# Reading the interface of a minibinder against LptE

The target is the LPS assembly lipoprotein LptE from Geminicoccus.

Target sequence: MRAIRQGRRSFLAASAALTLPGLLGACGFQPLYGDFGGDDVKPELAAVAVIVPHGRLGQSVKAALAADLNPAGISVPPEYFLSVSLGRTTRALAIQLNSTITRYDLILDATFALSRNADNATVYRNRVRRIASYNVSQAPYSTQVAEEDAERRAAVEVSRQIATLLAVFFRDQKVRLDEPAS

Starting binder: SQEEIDKELRRLKRNLKTLQNILDKIYEEYQQQQQQSQDEQQKQEQERIYEEFAKEAREMMQEIQQQRQQLLQQ

Backbone model:
Amino acid sequence: MRAIRQGRRSFLAASAALTLPGLLGACGFQPLYGDFGGDDVKPELAAVAVIVPHGRLGQSVKAALAADLNPAGISVPPEYFLSVSLGRTTRALAIQLNSTITRYDLILDATFALSRNADNATVYRNRVRRIASYNVSQAPYSTQVAEEDAERRAAVEVSRQIATLLAVFFRDQKVRLDEPAS
Amino acid sequence: SQEEIDKELRRLKRNLKTLQNILDKIYEEYQQQQQQSQDEQQKQEQERIYEEFAKEAREMMQEIQQQRQQLLQQ
Repeated sequence: MRAIRQGRRSFLAASAALTLPGLLGACGFQPLYGDFGGDDVKPELAAVAVIVPHGRLGQSVKAALAADLNPAGISVPPEYFLSVSLGRTTRALAIQLNSTITRYDLILDATFALSRNADNATVYRNRVRRIASYNVSQAPYSTQVAEEDAERRAAVEVSRQIATLLAVFFRDQKVRLDEPAS
Repeated sequence: SQEEIDKELRRLKRNLKTLQNILDKIYEEYQQQQQQSQDEQQKQEQERIYEEFAKEAREMMQEIQQQRQQLLQQ
């Protein structure tokens, strides 16, 4: 009785211990980035260093990309450089009868190139575009704040899309290398 | 160990070469934009963007040179 109970408990405990860590990991944080192979390519994403034009918009994009590509914040030597060119345009959406503009679209265009450091080759290029709207008020400094908030929102959206495209690129590269010869 | 230091120094050298290539490409693109532009305001904006890119890339190169110097002191 004691030997049989001890043996069965030991086998069941070992099996339960092996499955429980996996289940907790699977139930954890599952953002869009993870489902597109982000977990498979975390080392590659963390090894991307970002180059943007200096300035508020460029630094907002760089900060948002750093958060998306390396959320753990682990210092990793760069194996890739990502250069991001940014274009910003505003477009009036709504005009009052007195010709006063009351709403704008802020359009952020990002063209990027991924360079591999091992051979200095450009291995991936793409373009993303995001739009964030804001309202114009009669208080001028409130309009400035609304515009800067729209710019920040567009930068976050562009950065998220770039990170998604990079994750897809790195995953497709891995799948192609693992493809059976036939 | 010395083997690990030597490996890291080679990696930093490759990173510097990649950054120099990126700087060269940014400059070439800037030159093409200047040749195609007739609007002085557009030319000034293109120059500002180029200078902002070049500053960022040079700062990254400077950081890598500092890392290289730290490894050489070990």

All structures and outcomes here come from computational prediction, and none has been measured in an experiment.

## Contacts along both binder helices

Binder E8 has no stable partner, E52 lies against target P53 and H54, and F53 covers target I51, V52, P53, V84 and S85. What does E8L/E52M/F53Y do?

It makes a much poorer predicted binder with no reliable placement, so the starting design remains the current lead. Tyrosine's hydroxyl may suit this largely nonpolar patch badly, but the substitutions cannot be separated.

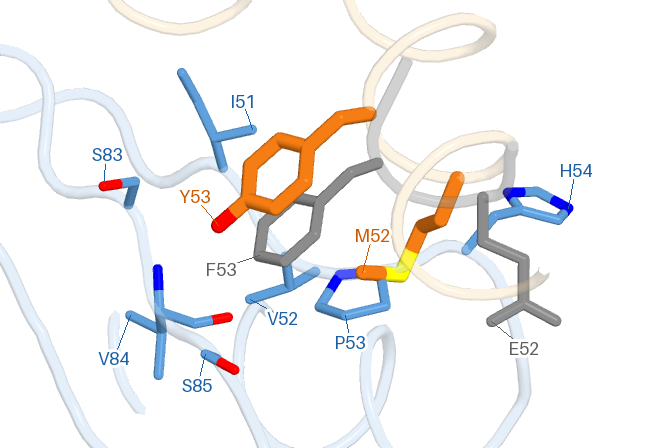
F53Y and E52M are overlaid on the earlier pose near target I51, P53 and H54, with old side chains gray, new ones orange and target residues blue. Throughout, dashed lines are the polar contacts of just the one model drawn; the text follows the consensus of the predictions, so the two can differ.

Binder N15 touches target F81 and hydrogen-bonds to N117 and the P78 backbone. How does N15D fare?

The candidate is far less likely to bind, by the model, and its position is uncertain. Aspartate cannot donate a hydrogen bond to a backbone carbonyl, and its charge is probably costly beside F81.

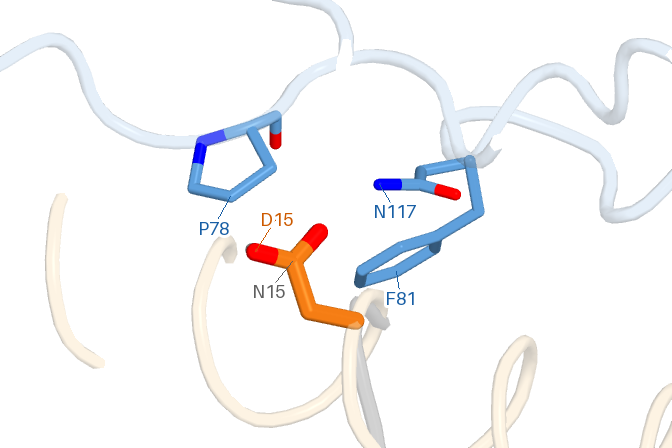
N15D is overlaid on the earlier pose near target P78, F81 and N117.

Binder N21 grazes target N120, K55 rests on target H54, and E56 meets target I51 and forms a salt bridge with K62. What follows from N21K/K55A/E56Y?

The modelled interaction gets much weaker, leaving no trustworthy arrangement. Tyrosine may crowd position 56, or alanine may give up useful packing.

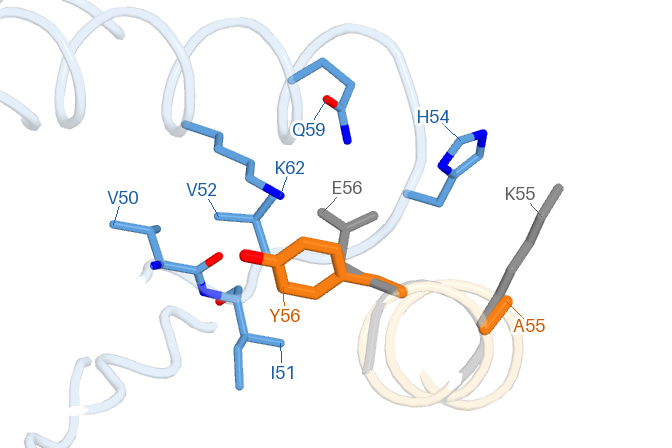
E56Y and K55A are overlaid on the earlier pose near target I51, H54 and K62.

Binder T18 sits against target F81 and hydrogen-bonds to N117 and N120. What happens with T18H?

This is a much poorer predicted binder. Histidine touches target F81, S115, R116, N117 and N120, hydrogen-bonding to S115 and N117. The bond to N120 disappears, but the contacts do not readily explain so large a loss.

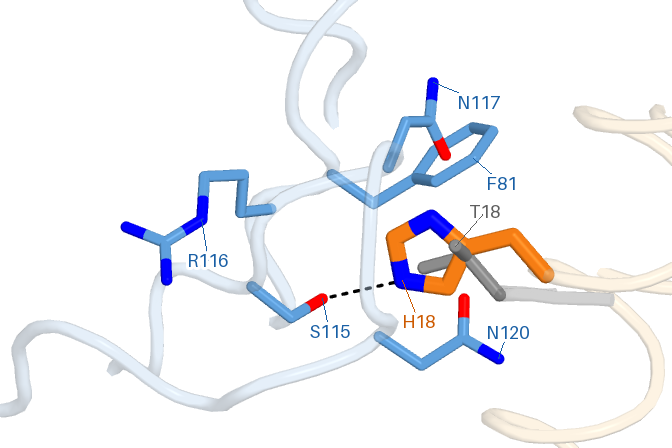
T18H is shown among target F81, S115, R116, N117 and N120.

With binder T18 still beside target F81, K55 on target H54 and E56 paired with target K62, what does T18H/K55H/E56S do?

The modelled interaction gets much stronger, and this becomes the current lead. H18 makes the contacts just described, H55 hydrogen-bonds to target H54, and S56 bonds to the backbone of target V52 and H54. The salt bridge goes, as do binder contacts from I22 to target I51, K25 to target T122 and F53 to target V52. Since T18H alone hurts, the gain seems to require one or both helix 2 substitutions, perhaps because small serine fits close to the target backbone.

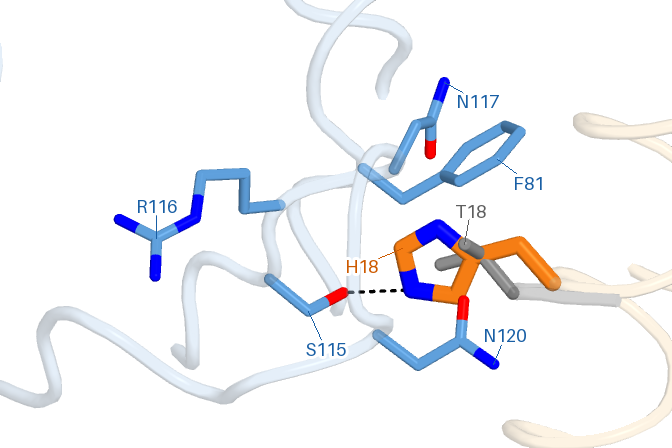
T18H is shown with target F81, S115, R116, N117 and N120.

## Helix 1 and the strand around target F81

Binder L19 nestles against target I51 and F81. How does L19M compare?

By the model, it is much less likely to bind. Methionine keeps the same partners, so contacts alone give no explanation. Leucine's branched, less flexible shape may simply fit better.

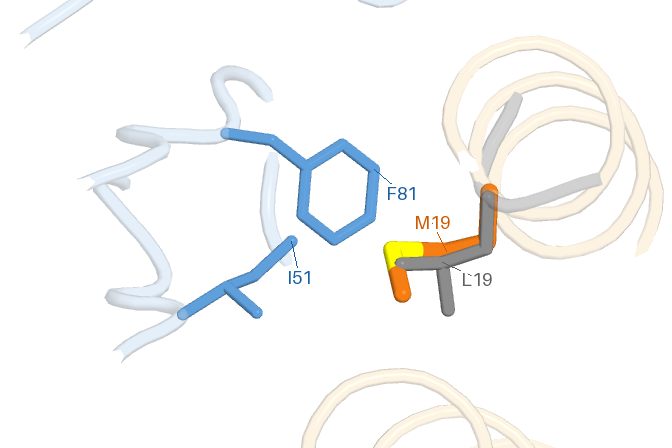
L19M is shown beside target I51 and F81.

Binder H18 spans target F81, S115, R116, N117 and N120. What is the effect of H18N?

The modelled interaction weakens. Asparagine keeps target F81, N117 and N120 and bonds to the N117 backbone, but loses S115 and R116. That shorter reach may outweigh new contacts from binder R14 to target A118 and binder N15 to the target P78 backbone.

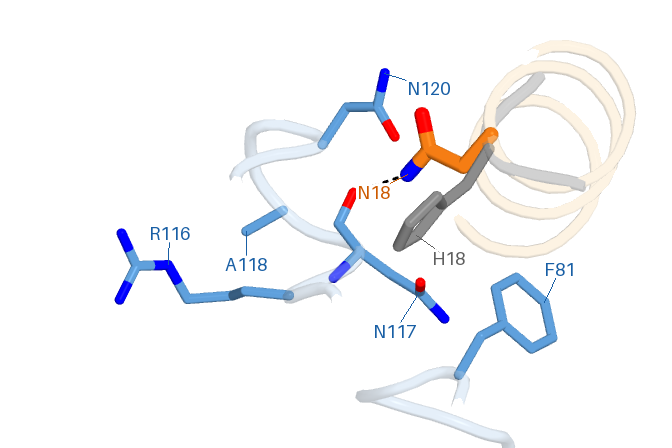
H18N is shown near target F81, N117 and N120, with the old binder overlaid on the new pose.

What about H18F/N21H, where binder H18 hydrogen-bonds to target S115 and N117, and N21 only brushes target N120?

A much poorer predicted binder results, with no dependable placement. Phenylalanine cannot supply histidine's hydrogen bonds, a plausible cause, although N21H may contribute.

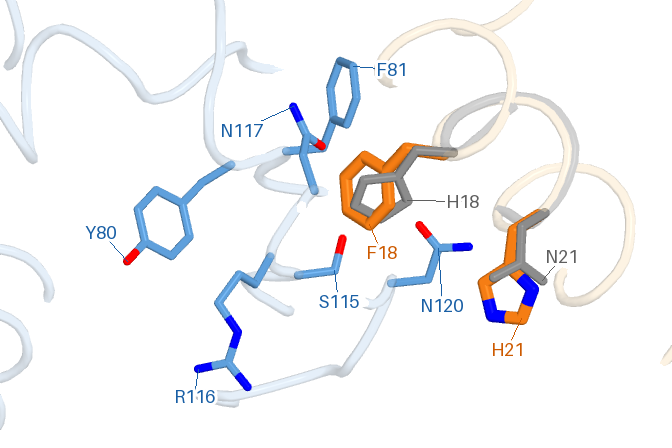
H18F and N21H are overlaid on the earlier pose near target F81, S115, N117 and N120.

## The rim and the central patch

Binder E8 now skims target P77, while I26 has no lasting contact. What does E8R/I26K bring?

It is a better predicted binder and becomes the current lead. K26 hydrogen-bonds to target S85, R8 has no stable partner, and binder R11 gains a salt bridge with target E79. These polar contacts may explain the gain, but neither substitution is tested alone.

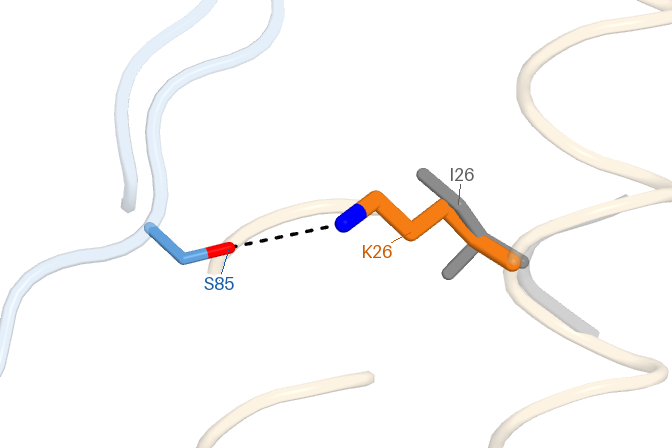
I26K is shown beside target S85.

Binder H18 bonds to target S115 and N117, and F53 now rests on target I51 and S83. How does H18N/F53L do?

Binding becomes far less likely in the model, which cannot settle on a placement. H18N already hurt an earlier lead, and losing the aromatic ring at 53 may compound the damage.

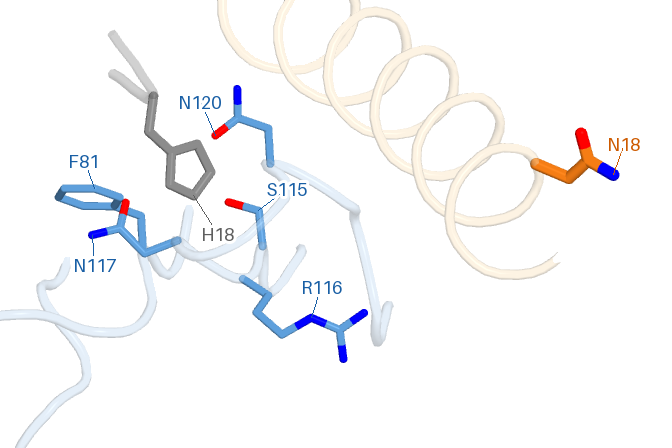
H18N is overlaid on the earlier pose near target F81, S115 and N117.

Binder R11 meets target P77 and E79, F53 covers target I51 and S83, and S56 bonds to the target backbone at V52 and H54. What comes of R11N/F53Y/S56I?

The modelled interaction is much weaker and its geometry uncertain. Asparagine lacks the charge for a salt bridge, tyrosine adds a hydroxyl to accommodate, and isoleucine replaces a hydrogen-bonding group with bulk. Any of these could matter.

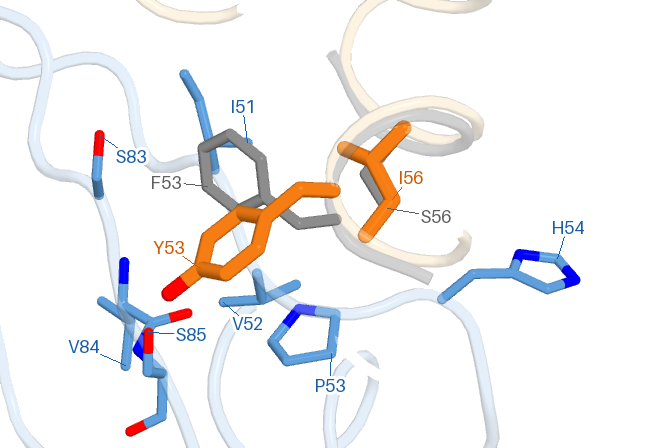
S56I and F53Y are overlaid on the earlier pose near target I51, V52, H54 and S83.

Binder N15 and H18 both touch target F81 and hydrogen-bond to N117. Where does N15T/H18L leave the design?

It is a poorer predicted binder. T15 keeps those contacts, while L18 touches target F81, N117 and N120 without hydrogen bonds. Binder L19 loses target I51, I22 loses target F81, and H55 loses its bond to target H54, suggesting a wider loosening.

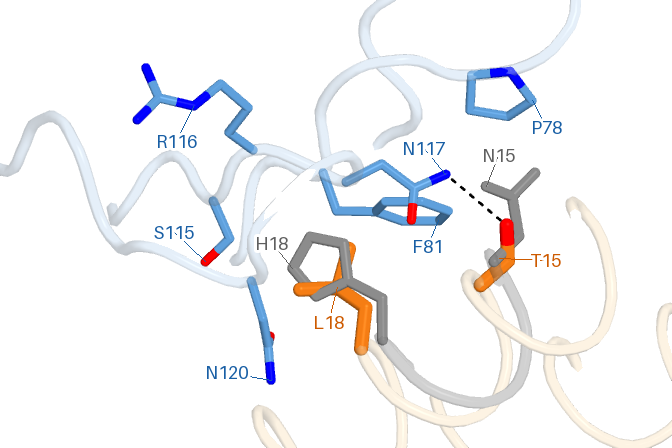
H18L and N15T are shown near target P78, F81, S115 and N117.

Binder I22 lies on target F81, K26 bonds to target S85, and A57 just reaches target I51. What does I22Q/K26E/A57G change?

The candidate is much less likely to bind, by the model, and has no credible placement. Polarity beside F81, charge reversal at 26 and a helix-destabilizing glycine are all possible causes.

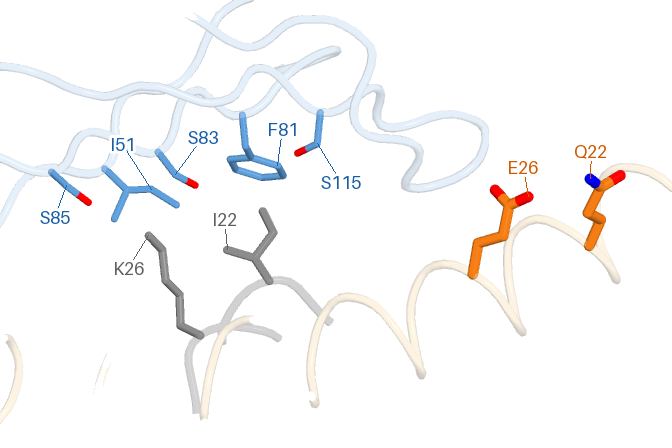
I22Q and K26E are overlaid on the earlier pose near target I51, F81 and S85.

Binder K25 brushes target N120 and T122, A57 grazes target I51, and E59 has no regular partner. How does K25E/A57M/E59S turn out?

The modelled interaction weakens greatly. E25 still skims target T122, M57 presses against target I51, and S59 remains without a partner. These modest changes leave the loss unexplained.

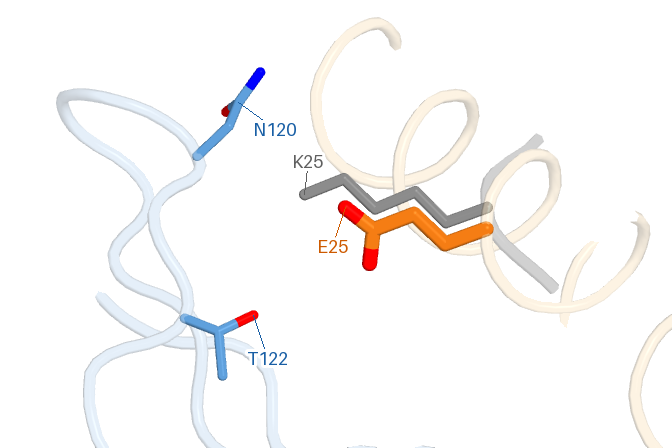
K25E is shown near target N120 and T122.

## The target loops at P77 and N117

Binder N15 contacts target F81 and hydrogen-bonds to N117. What does N15T do alone?

Predicted binding is about the same, and the current lead stays. Threonine preserves both contacts, though binder M60 loses target A49. A neutral polar residue seems sufficient here, which points to H18L as the likelier culprit in N15T/H18L.

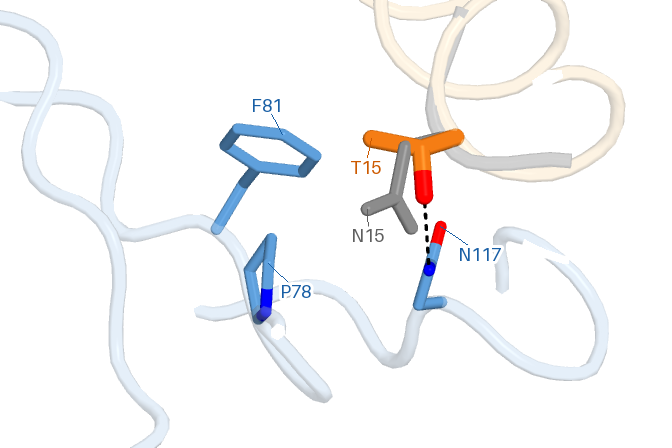
N15T is shown with target P78, F81 and N117.

Binder R14 leans on target N117, H18 bonds to target S115 and N117, and I22 touches target F81. What is the result of R14M/H18L/I22Q?

It is a far poorer predicted binder that cannot be placed reliably. The substitutions put nonpolar groups by a polar loop and a polar group by an aromatic ring, probably a mismatch overall.

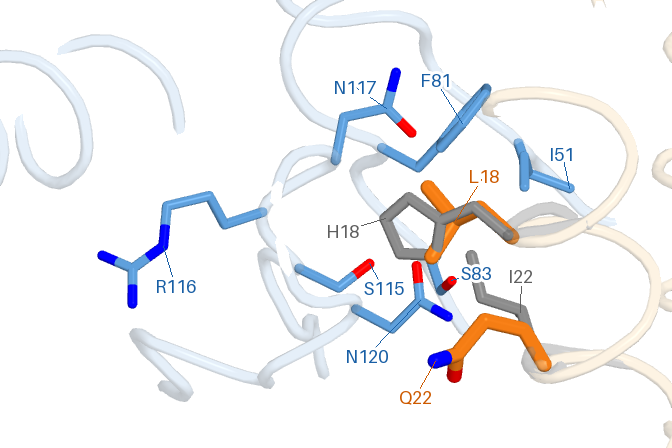
H18L and I22Q are overlaid on the earlier pose near target F81, S115 and N117.

Binder R11 rests on target P77 and forms a salt bridge with E79. How does R11H fare?

The modelled interaction gets stronger, making this the current lead. H11 lies against target P77 and E79 and hydrogen-bonds to the P78 backbone. Binder R14 gains hydrogen bonds to target N120 and the backbone of N117 and A118. The compact ring may let helix 1 settle against both loops, more than repaying the lost salt bridge.

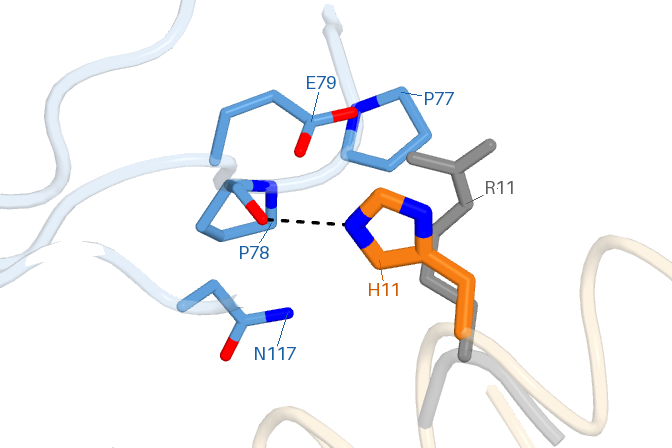
R11H is shown near target P77, P78, E79 and N117.

## The whole interface

The best design carries E8R/R11H/T18H/I26K/K55H/E56S and is a much better predicted binder than the start, with a confidently modelled interface.

Final binder: SQEEIDKRLRHLKRNLKHLQNILDKKYEEYQQQQQQSQDEQQKQEQERIYEEFAHSAREMMQEIQQQRQQLLQQ

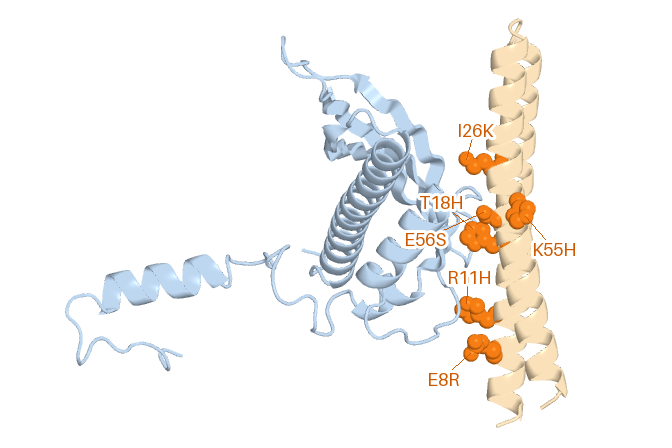
The final complex shows the target in pale blue and the binder in pale orange, with side chains that differ from the start as orange spheres.

The predictions favor a nonpolar center, with binder L19, I22, F53 and M60 covering the patch around target I51 and F81. Shape appears to matter, since even methionine at 19 is costly.

Around that center, they favor hydrogen bonds, often to the target backbone: histidine at binder position 11, arginine at 14, and neutral asparagine or threonine at 15. Histidine at 18 is favored in the company of H55 and a small polar S56, which engage target V52 and H54. R8 and K26 help as a pair, although K26's bond to target S85 is absent from the final model.

The predictions argue against aspartate at 15, introducing H18 alone, and replacing H18 once H55 and S56 are present. Tyrosine or leucine at 53, bulky residues at 56 and glutamine at 22 also look unfavorable, though that evidence comes only from combined substitutions.